# Fitting an antibody to a cyanobacterial peptide ABC transporter substrate-binding protein

How can one binder accommodate both grease and charge? This site on a peptide ABC transporter substrate-binding protein from Cyanophyceae, possibly a single domain, sets hydrophobic strand residues beside lysine, arginine and histidine. Nonpolar side chains favor burial, while charged ones need water or a partner.

Target: MLQTHIEGTPAPTVSAGHSAHPEKVRHLLFGSEAALQQVIQTLHVLGYAEVNHWTKPLPTGRPGEVMRILTRHLMVE

Starting antibody Fv: VH: QVQLVESGGGLIQPGGSLRLSCAVSGFDFSLHAMTWVRQAPGKGLEWVSVIYFGGYATYADSVVGRFTISRDNSKNTLYLQMNSLRAEDTAVYYCASSKSPYGADQHFDYWGQGTLVTVSS VL: DIQMTQSPSTLSASVGDRVTITCRASQSIYIELAWYQQKPGKAPKLLIYDASRLQSGVPSRFSGSGSGTEFTLTISSLQPDDFATYYCQQYDINSPITFGQGTKVDIK

In silico complex, binder last:
Amino acid sequence: MLQTHIEGTPAPTVSAGHSAHPEKVRHLLFGSEAALQQVIQTLHVLGYAEVNHWTKPLPTGRPGEVMRILTRHLMVE
Amino acid sequence: QVQLVESGGGLIQPGGSLRLSCAVSGFDFSLHAMTWVRQAPGKGLEWVSVIYFGGYATYADSVVGRFTISRDNSKNTLYLQMNSLRAEDTAVYYCASSKSPYGADQHFDYWGQGTLVTVSS
Amino acid sequence: DIQMTQSPSTLSASVGDRVTITCRASQSIYIELAWYQQKPGKAPKLLIYDASRLQSGVPSRFSGSGSGTEFTLTISSLQPDDFATYYCQQYDINSPITFGQGTKVDIK
């Protein structure tokens, strides 16, 4: 189960168009290759993102640790 | 205040080597991907290489195998070792970085003034 | 790799003109596009990022639009300071960075 905490999100202000618009969300994951693959597969099963939309593992310089990046554009009201 | 200052450019014969440096201040260098972009005289901008904060690097096809990007986080300095230089490597070389850390969003907010490399017989 | 094609390559315009520059990507980059202004002897300056977001300190006469493969930079009323060369740049997270070939805006 994924839980998000959206506390303090400001109410949309009126602007030209008054319609939903995409907002960029940058996702950074840090951990072992195996742990990150589990997270990515879980998000795929939940329908959030395709596995191949994530970057390949990028070493962080710490032994056994990688970073992976996903950029999503979510419609926000 | 952010500053990126390149140095190490000059005149070199084909087949020679140069090492460029970029001294960085005004943001946490250790968290940011750092990039080299070059511009041949009268030509457009060309991406050369990026190095992520953990040392992973990628290169343009035109320079792979000849150039090595590196960083020293303790000195806030980015480097480009250029070997087997060719006339087509003649350019102003810029270091550049995004406000966004980790290489997650690579539009370049910060640029140095550039250093000229001329490769000529 | 993703090729970025700008048009026109050059244009002549007068102060007060509306100027539009187009950038086309060889495959979808959604909104991962930046616009830069460059004057001779100077480093590029970021104007627009994420296709349409104005960088802090950039005059509001500059605007960007588009998504996917086609993007525009618009200068609503050209000023003397705006005669320069403009570049688009894509930064899709899974592709090497590429720039358009540039558009030079000259005095008519």

All structures and outcomes came from a model's predictions, with nothing measured in the laboratory. H: and L: mark the antibody's heavy and light chains, each numbered sequentially, and target residues carry no prefix. Each mutant was built on and compared with the best design so far, called the reference.

## L:Y30F/L:I93L

L:Y30 in CDR-L1 rested against H73, and L:I93 in CDR-L3 against T55 and I69. The pair was a predicted loss for binding. Both new residues kept those partners, but L:E32 lost its hydrogen bond to H73. Removing the tyrosine hydroxyl may have unsettled this polar corner, though the leucine could also have contributed.

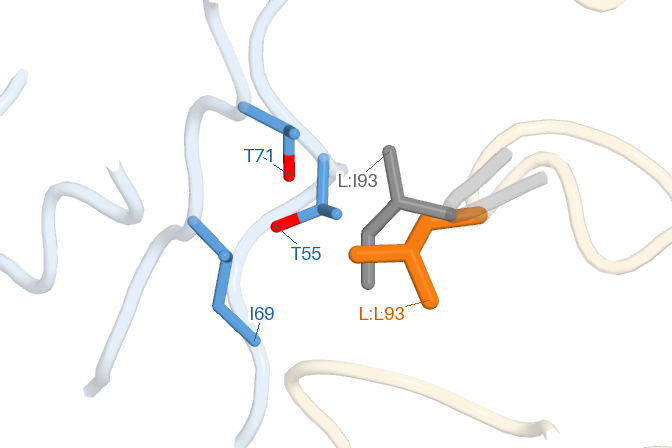
L:I93L near T55, I69 and T71, with the old side chain gray, the new one orange and target residues blue. These views use one predicted model apiece and draw its polar contacts as dashes; some don't hold up in repeat predictions, and the text doesn't count them.

## L:S52F

L:S52 in CDR-L2 had no consistent contact with the target. Phenylalanine made for a better predicted binder and joined the reference. Its ring lay against the loop residue H21, probably reaching surface that serine was too short to cover.

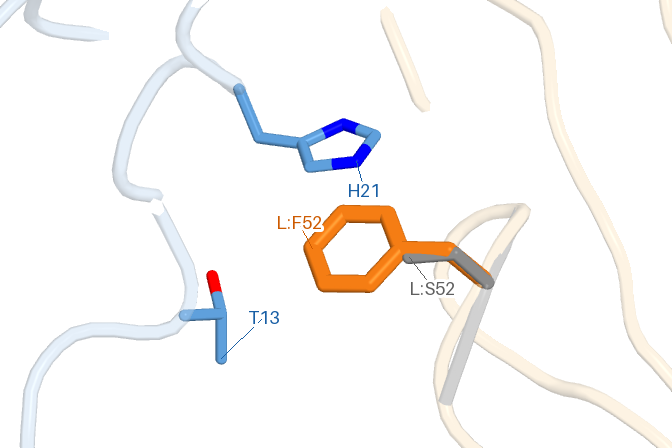
L:S52F near T13 and H21, with the old binder overlaid on the new pose.

## L:D50W/L:F52Q

In CDR-L2, L:D50 formed a salt bridge with K24, while L:F52 touched H21. Upon these swaps, the complex was predicted to form far less readily. The model could not place the mutant with confidence. Losing both a countercharge and a ring contact, while adding tryptophan's bulk, could explain this.

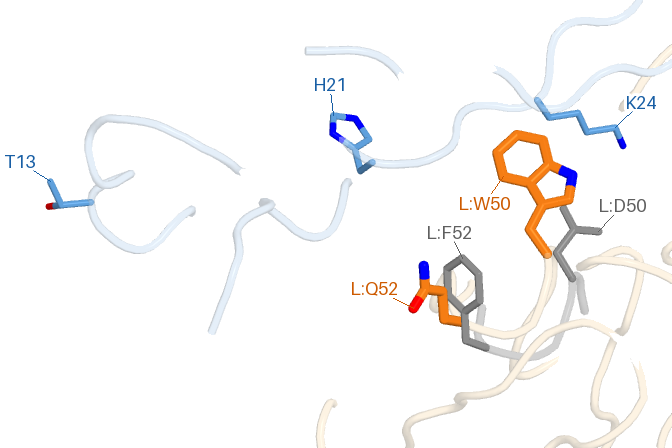
L:D50W/L:F52Q with T13, H21 and K24.

## H:Y56W

H:Y56 in CDR-H2 leaned on L58 and P59. Tryptophan was a computed loss for binding. It touched the same residues, so the contacts left the decline unexplained.

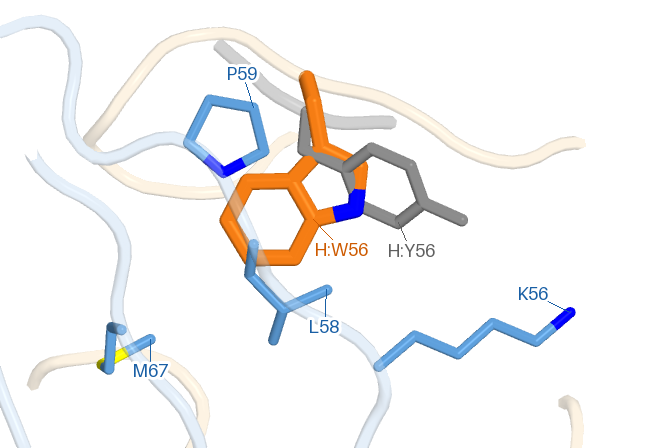
H:Y56W beside K56, L58, P59 and M67.

## H:Y56K/L:Y30F

These two tyrosines met different parts of the site, H:Y56 at L58 and P59 and L:Y30 at H73. The swaps made for a worse predicted binder. The pose shifted, and the lysine retained only L58. L:F30 spread over P22, E23 and H73, and L:F52 gained P22, but H73 lost its contact with L:I31 and its hydrogen bond to L:E32. That bond vanished in both L:Y30F mutants, suggesting that a wholly nonpolar ring suited this spot poorly.

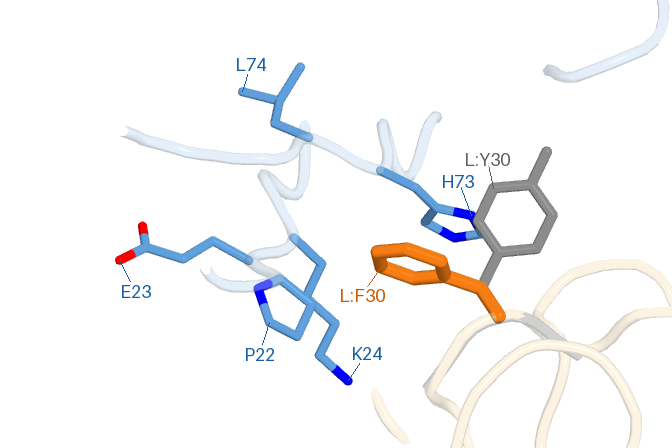
L:Y30F among P22, E23, K24, H73 and L74.

## L:R53S

L:R53 in CDR-L2 made no lasting target contact. With serine, the modelled complex formed about as readily, and the reference stayed. Serine made no steady contact either, consistent with a position outside the interface.

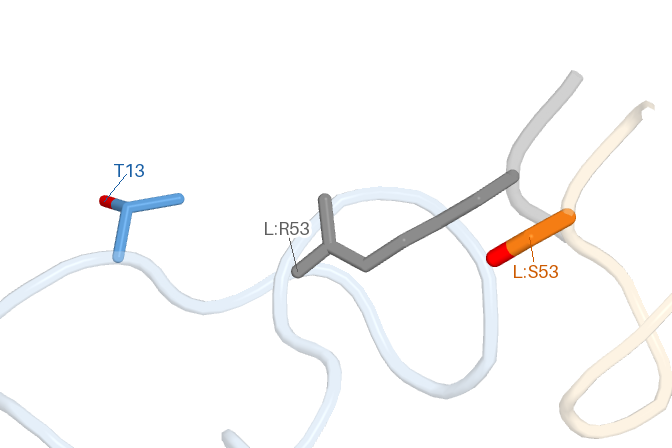
L:R53S with T13.

## H:G54K/H:Y56F

In CDR-H2, H:G54 grazed P59, T60 and G61, and H:Y56 lay on L58 and P59. The pair was a large predicted loss for binding. No reliable pose emerged. Lysine may have crowded a loop that glycine allowed to approach closely, although the missing tyrosine hydroxyl was not tested separately.

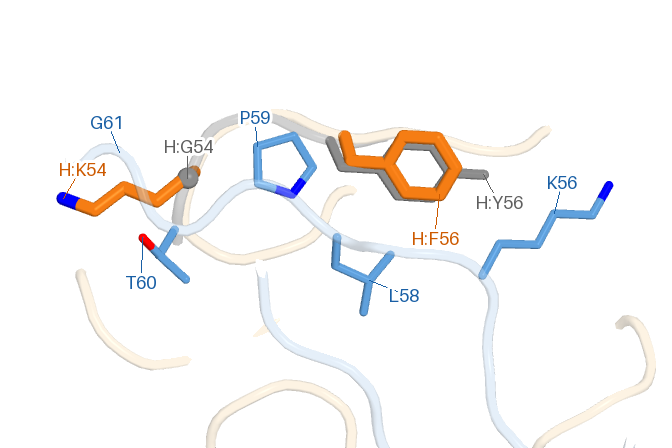
H:G54K/H:Y56F beside K56, L58, P59, T60 and G61.

## H:S100T/L:Y30E

H:S100 in CDR-H3 hydrogen-bonded to R26, and L:Y30 rested on H73. The swaps made for a better predicted binder, and both entered the reference. Threonine packed against R26 in place of the hydrogen bond, while glutamate kept contact with H73 and added a hydrogen bond to it. Either the extra methyl group or the new polar partner for histidine could have helped.

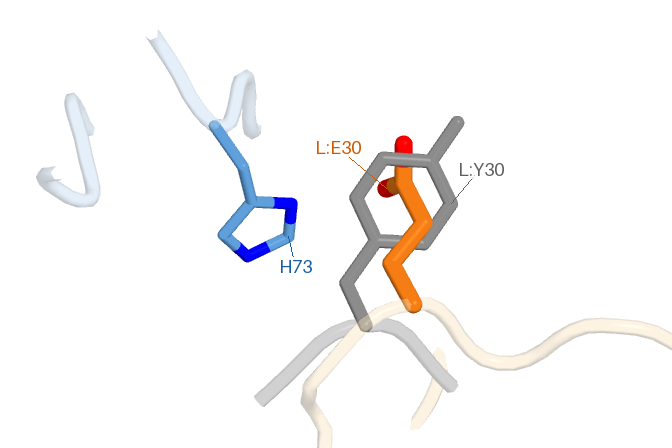
L:Y30E beside H73.

## H:T100V/H:Y102K

In CDR-H3, H:T100 touched R26, and H:Y102 covered L28, F30 and M67. Upon the swaps, the modelled complex formed less readily. Both replacements kept their partners, but H:A104 lost contact with I69. Lysine's charged tip was probably a poor match for the hydrophobic patch, though valine also removed a hydroxyl near R26.

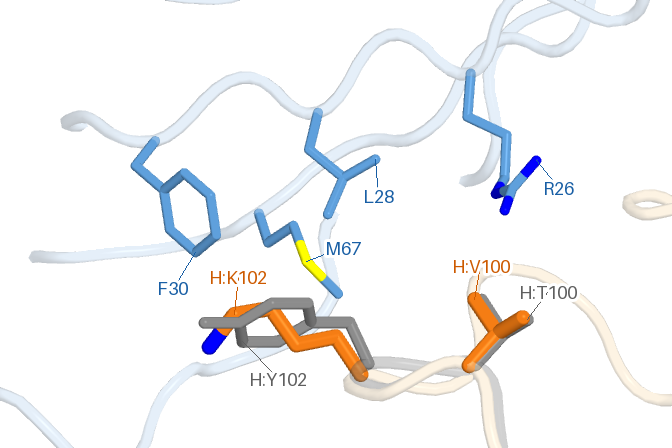
H:T100V/H:Y102K against R26, L28, F30 and M67.

## H:F53I/L:N94L

H:F53 in CDR-H2 touched T60 and M67, while L:N94 in CDR-L3 hydrogen-bonded to the backbone of the target's H53. The pair was a predicted gain for binding and became part of the reference. Isoleucine kept only T60, and H:Y56 let go of P59. Leucine traded the hydrogen bond for packing against H53 and T55. That nonpolar contact may have outweighed the losses, but neither swap was tested alone.

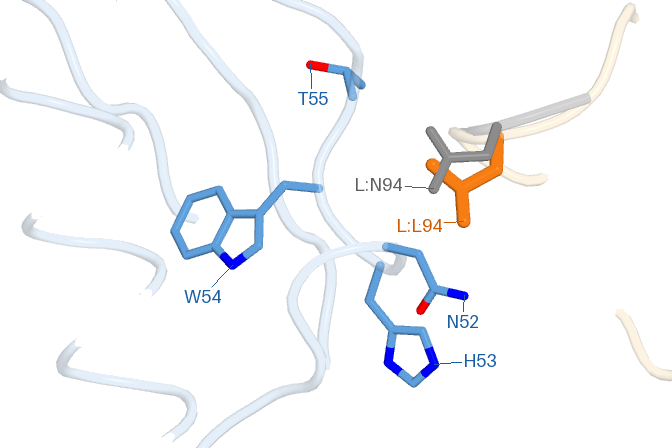
L:N94L beside N52, H53, W54 and T55.

## H:A104Q/L:D50W

H:A104 in CDR-H3 nestled against L28 and I69, and L:D50 paired with K24. The swaps made for a far worse predicted binder. Its position on the target was uncertain, as with the earlier L:D50W mutant, pointing to the lost salt bridge or tryptophan's size. A longer, polar glutamine may also have fitted badly in alanine's hydrophobic niche.

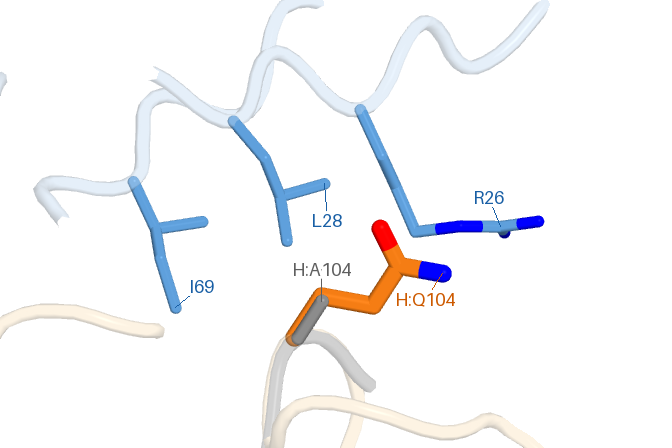
H:A104Q near R26, L28 and I69, with the mutant overlaid on the reference pose.

## H:Y52I/L:I31R

H:Y52 in CDR-H2 lay against L58 and M67, and L:I31 in CDR-L1 against P22 and H73. Upon these swaps, the complex was predicted to form far less readily. Arginine kept both partners, but isoleucine only brushed L58 and M67. Although H:Y56 regained P59 and L:F52 reached P22, H:I53 lost T60, H:T100 lost R26 and H:A104 lost I69. Removing the ring plausibly loosened the heavy chain's seating, and the added charge may have compounded this.

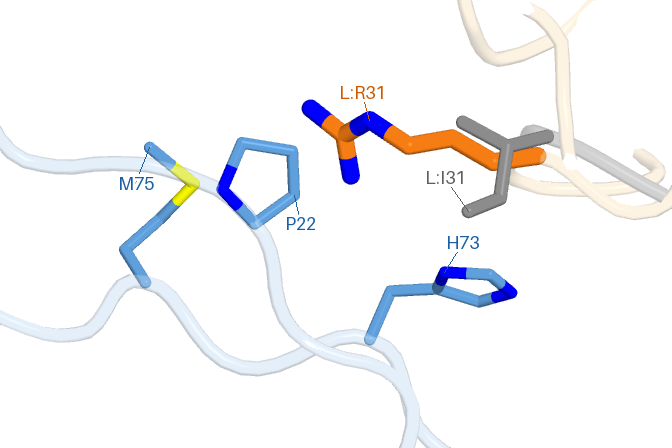
L:I31R near P22, H73 and M75.

## H:G54I/L:E32N

H:G54 skimmed the loop from P59 to G61. L:E32 in CDR-L1 formed a salt bridge with K24 and both touched and hydrogen-bonded to H73. The pair was a large computed loss for binding. The model found no dependable arrangement. Neutral asparagine could not supply a salt bridge, and isoleucine, like lysine earlier, may have been too large for glycine's place.

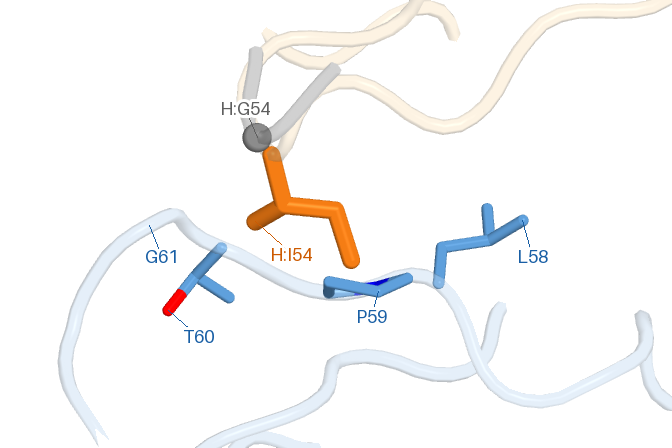
H:G54I near L58, P59, T60 and G61, with the mutant overlaid on the reference pose.

## H:Y52W/L:L94N

H:Y52 contacted L58 and M67, and L:L94 contacted H53 and T55. The swaps made for an essentially unchanged predicted binder, so the reference stood. Tryptophan kept L58, H:I53 picked up M67, and asparagine restored the backbone hydrogen bond to H53. At R26, H:A104 gained packing while H:D105 lost it. A ring seemed adequate at H:52, and either residue workable at L:94, though opposing effects could have cancelled.

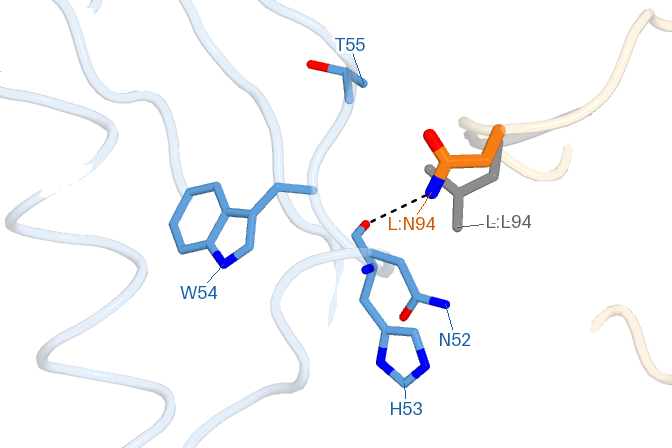
L:L94N beside N52, H53, W54 and T55.

## L:E30R

L:E30 lay against H73 and hydrogen-bonded to it. With arginine, the modelled complex formed about as readily, and glutamate was retained. Arginine preserved both interactions and added a hydrogen bond to the T71 backbone. Tolerance of either charge suggested that polar contact mattered more here than its sign.

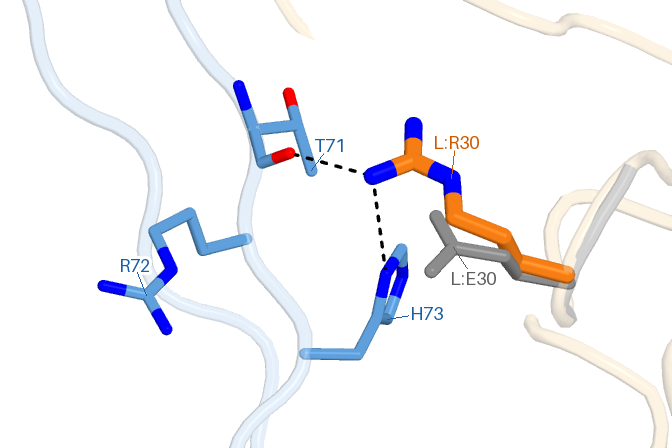
L:E30R near T71, R72 and H73.

## The resulting design

The best design carried H:F53I/H:S100T/L:Y30E/L:S52F/L:N94L. It was predicted to bind far better than the start, with a confidently modelled interface.

Final sequence: VH: QVQLVESGGGLIQPGGSLRLSCAVSGFDFSLHAMTWVRQAPGKGLEWVSVIYIGGYATYADSVVGRFTISRDNSKNTLYLQMNSLRAEDTAVYYCASSKTPYGADQHFDYWGQGTLVTVSS VL: DIQMTQSPSTLSASVGDRVTITCRASQSIEIELAWYQQKPGKAPKLLIYDAFRLQSGVPSRFSGSGSGTEFTLTISSLQPDDFATYYCQQYDILSPITFGQGTKVDIK

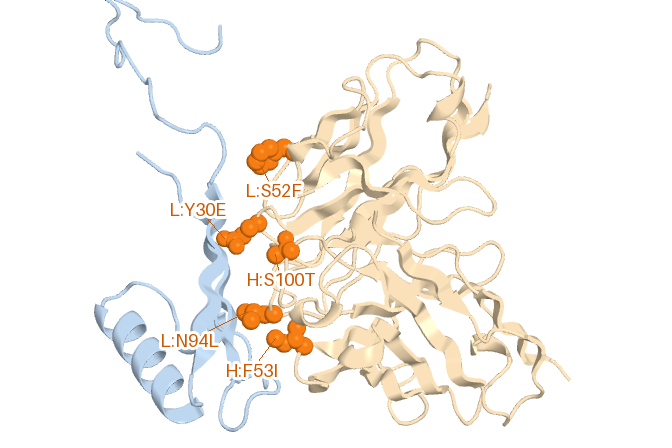
The final complex, with the target pale blue, the binder pale orange and side chains that differ from the start as orange spheres.

## What this target wants

The predictions favored acidic residues around the basic patch: L:E32, L:D50 and H:D105 at K24, with H:D105 also pairing with R26. Beside H73, they favored a long hydrogen-bonding side chain at L:30, of either charge. The clearest single lesson was the aromatic ring at L:52 against H21, the only gain traced to one swap.

On the nonpolar surface, the favored arrangement had H:Y102 over L28, F30 and M67, a small H:A104 against L28 and I69, a ring at H:52 against L58, and tyrosine at H:56. Aliphatic residues at H:53, L:31, L:93 and L:94, plus H:T100, completed the packing.

The predictions argued against tryptophan at H:56. More tentatively, since these swaps came in pairs, they also argued against removing the acids facing K24, enlarging H:G54 or H:A104, losing the ring at H:52, placing phenylalanine at L:30, and putting lysine on the hydrophobic patches.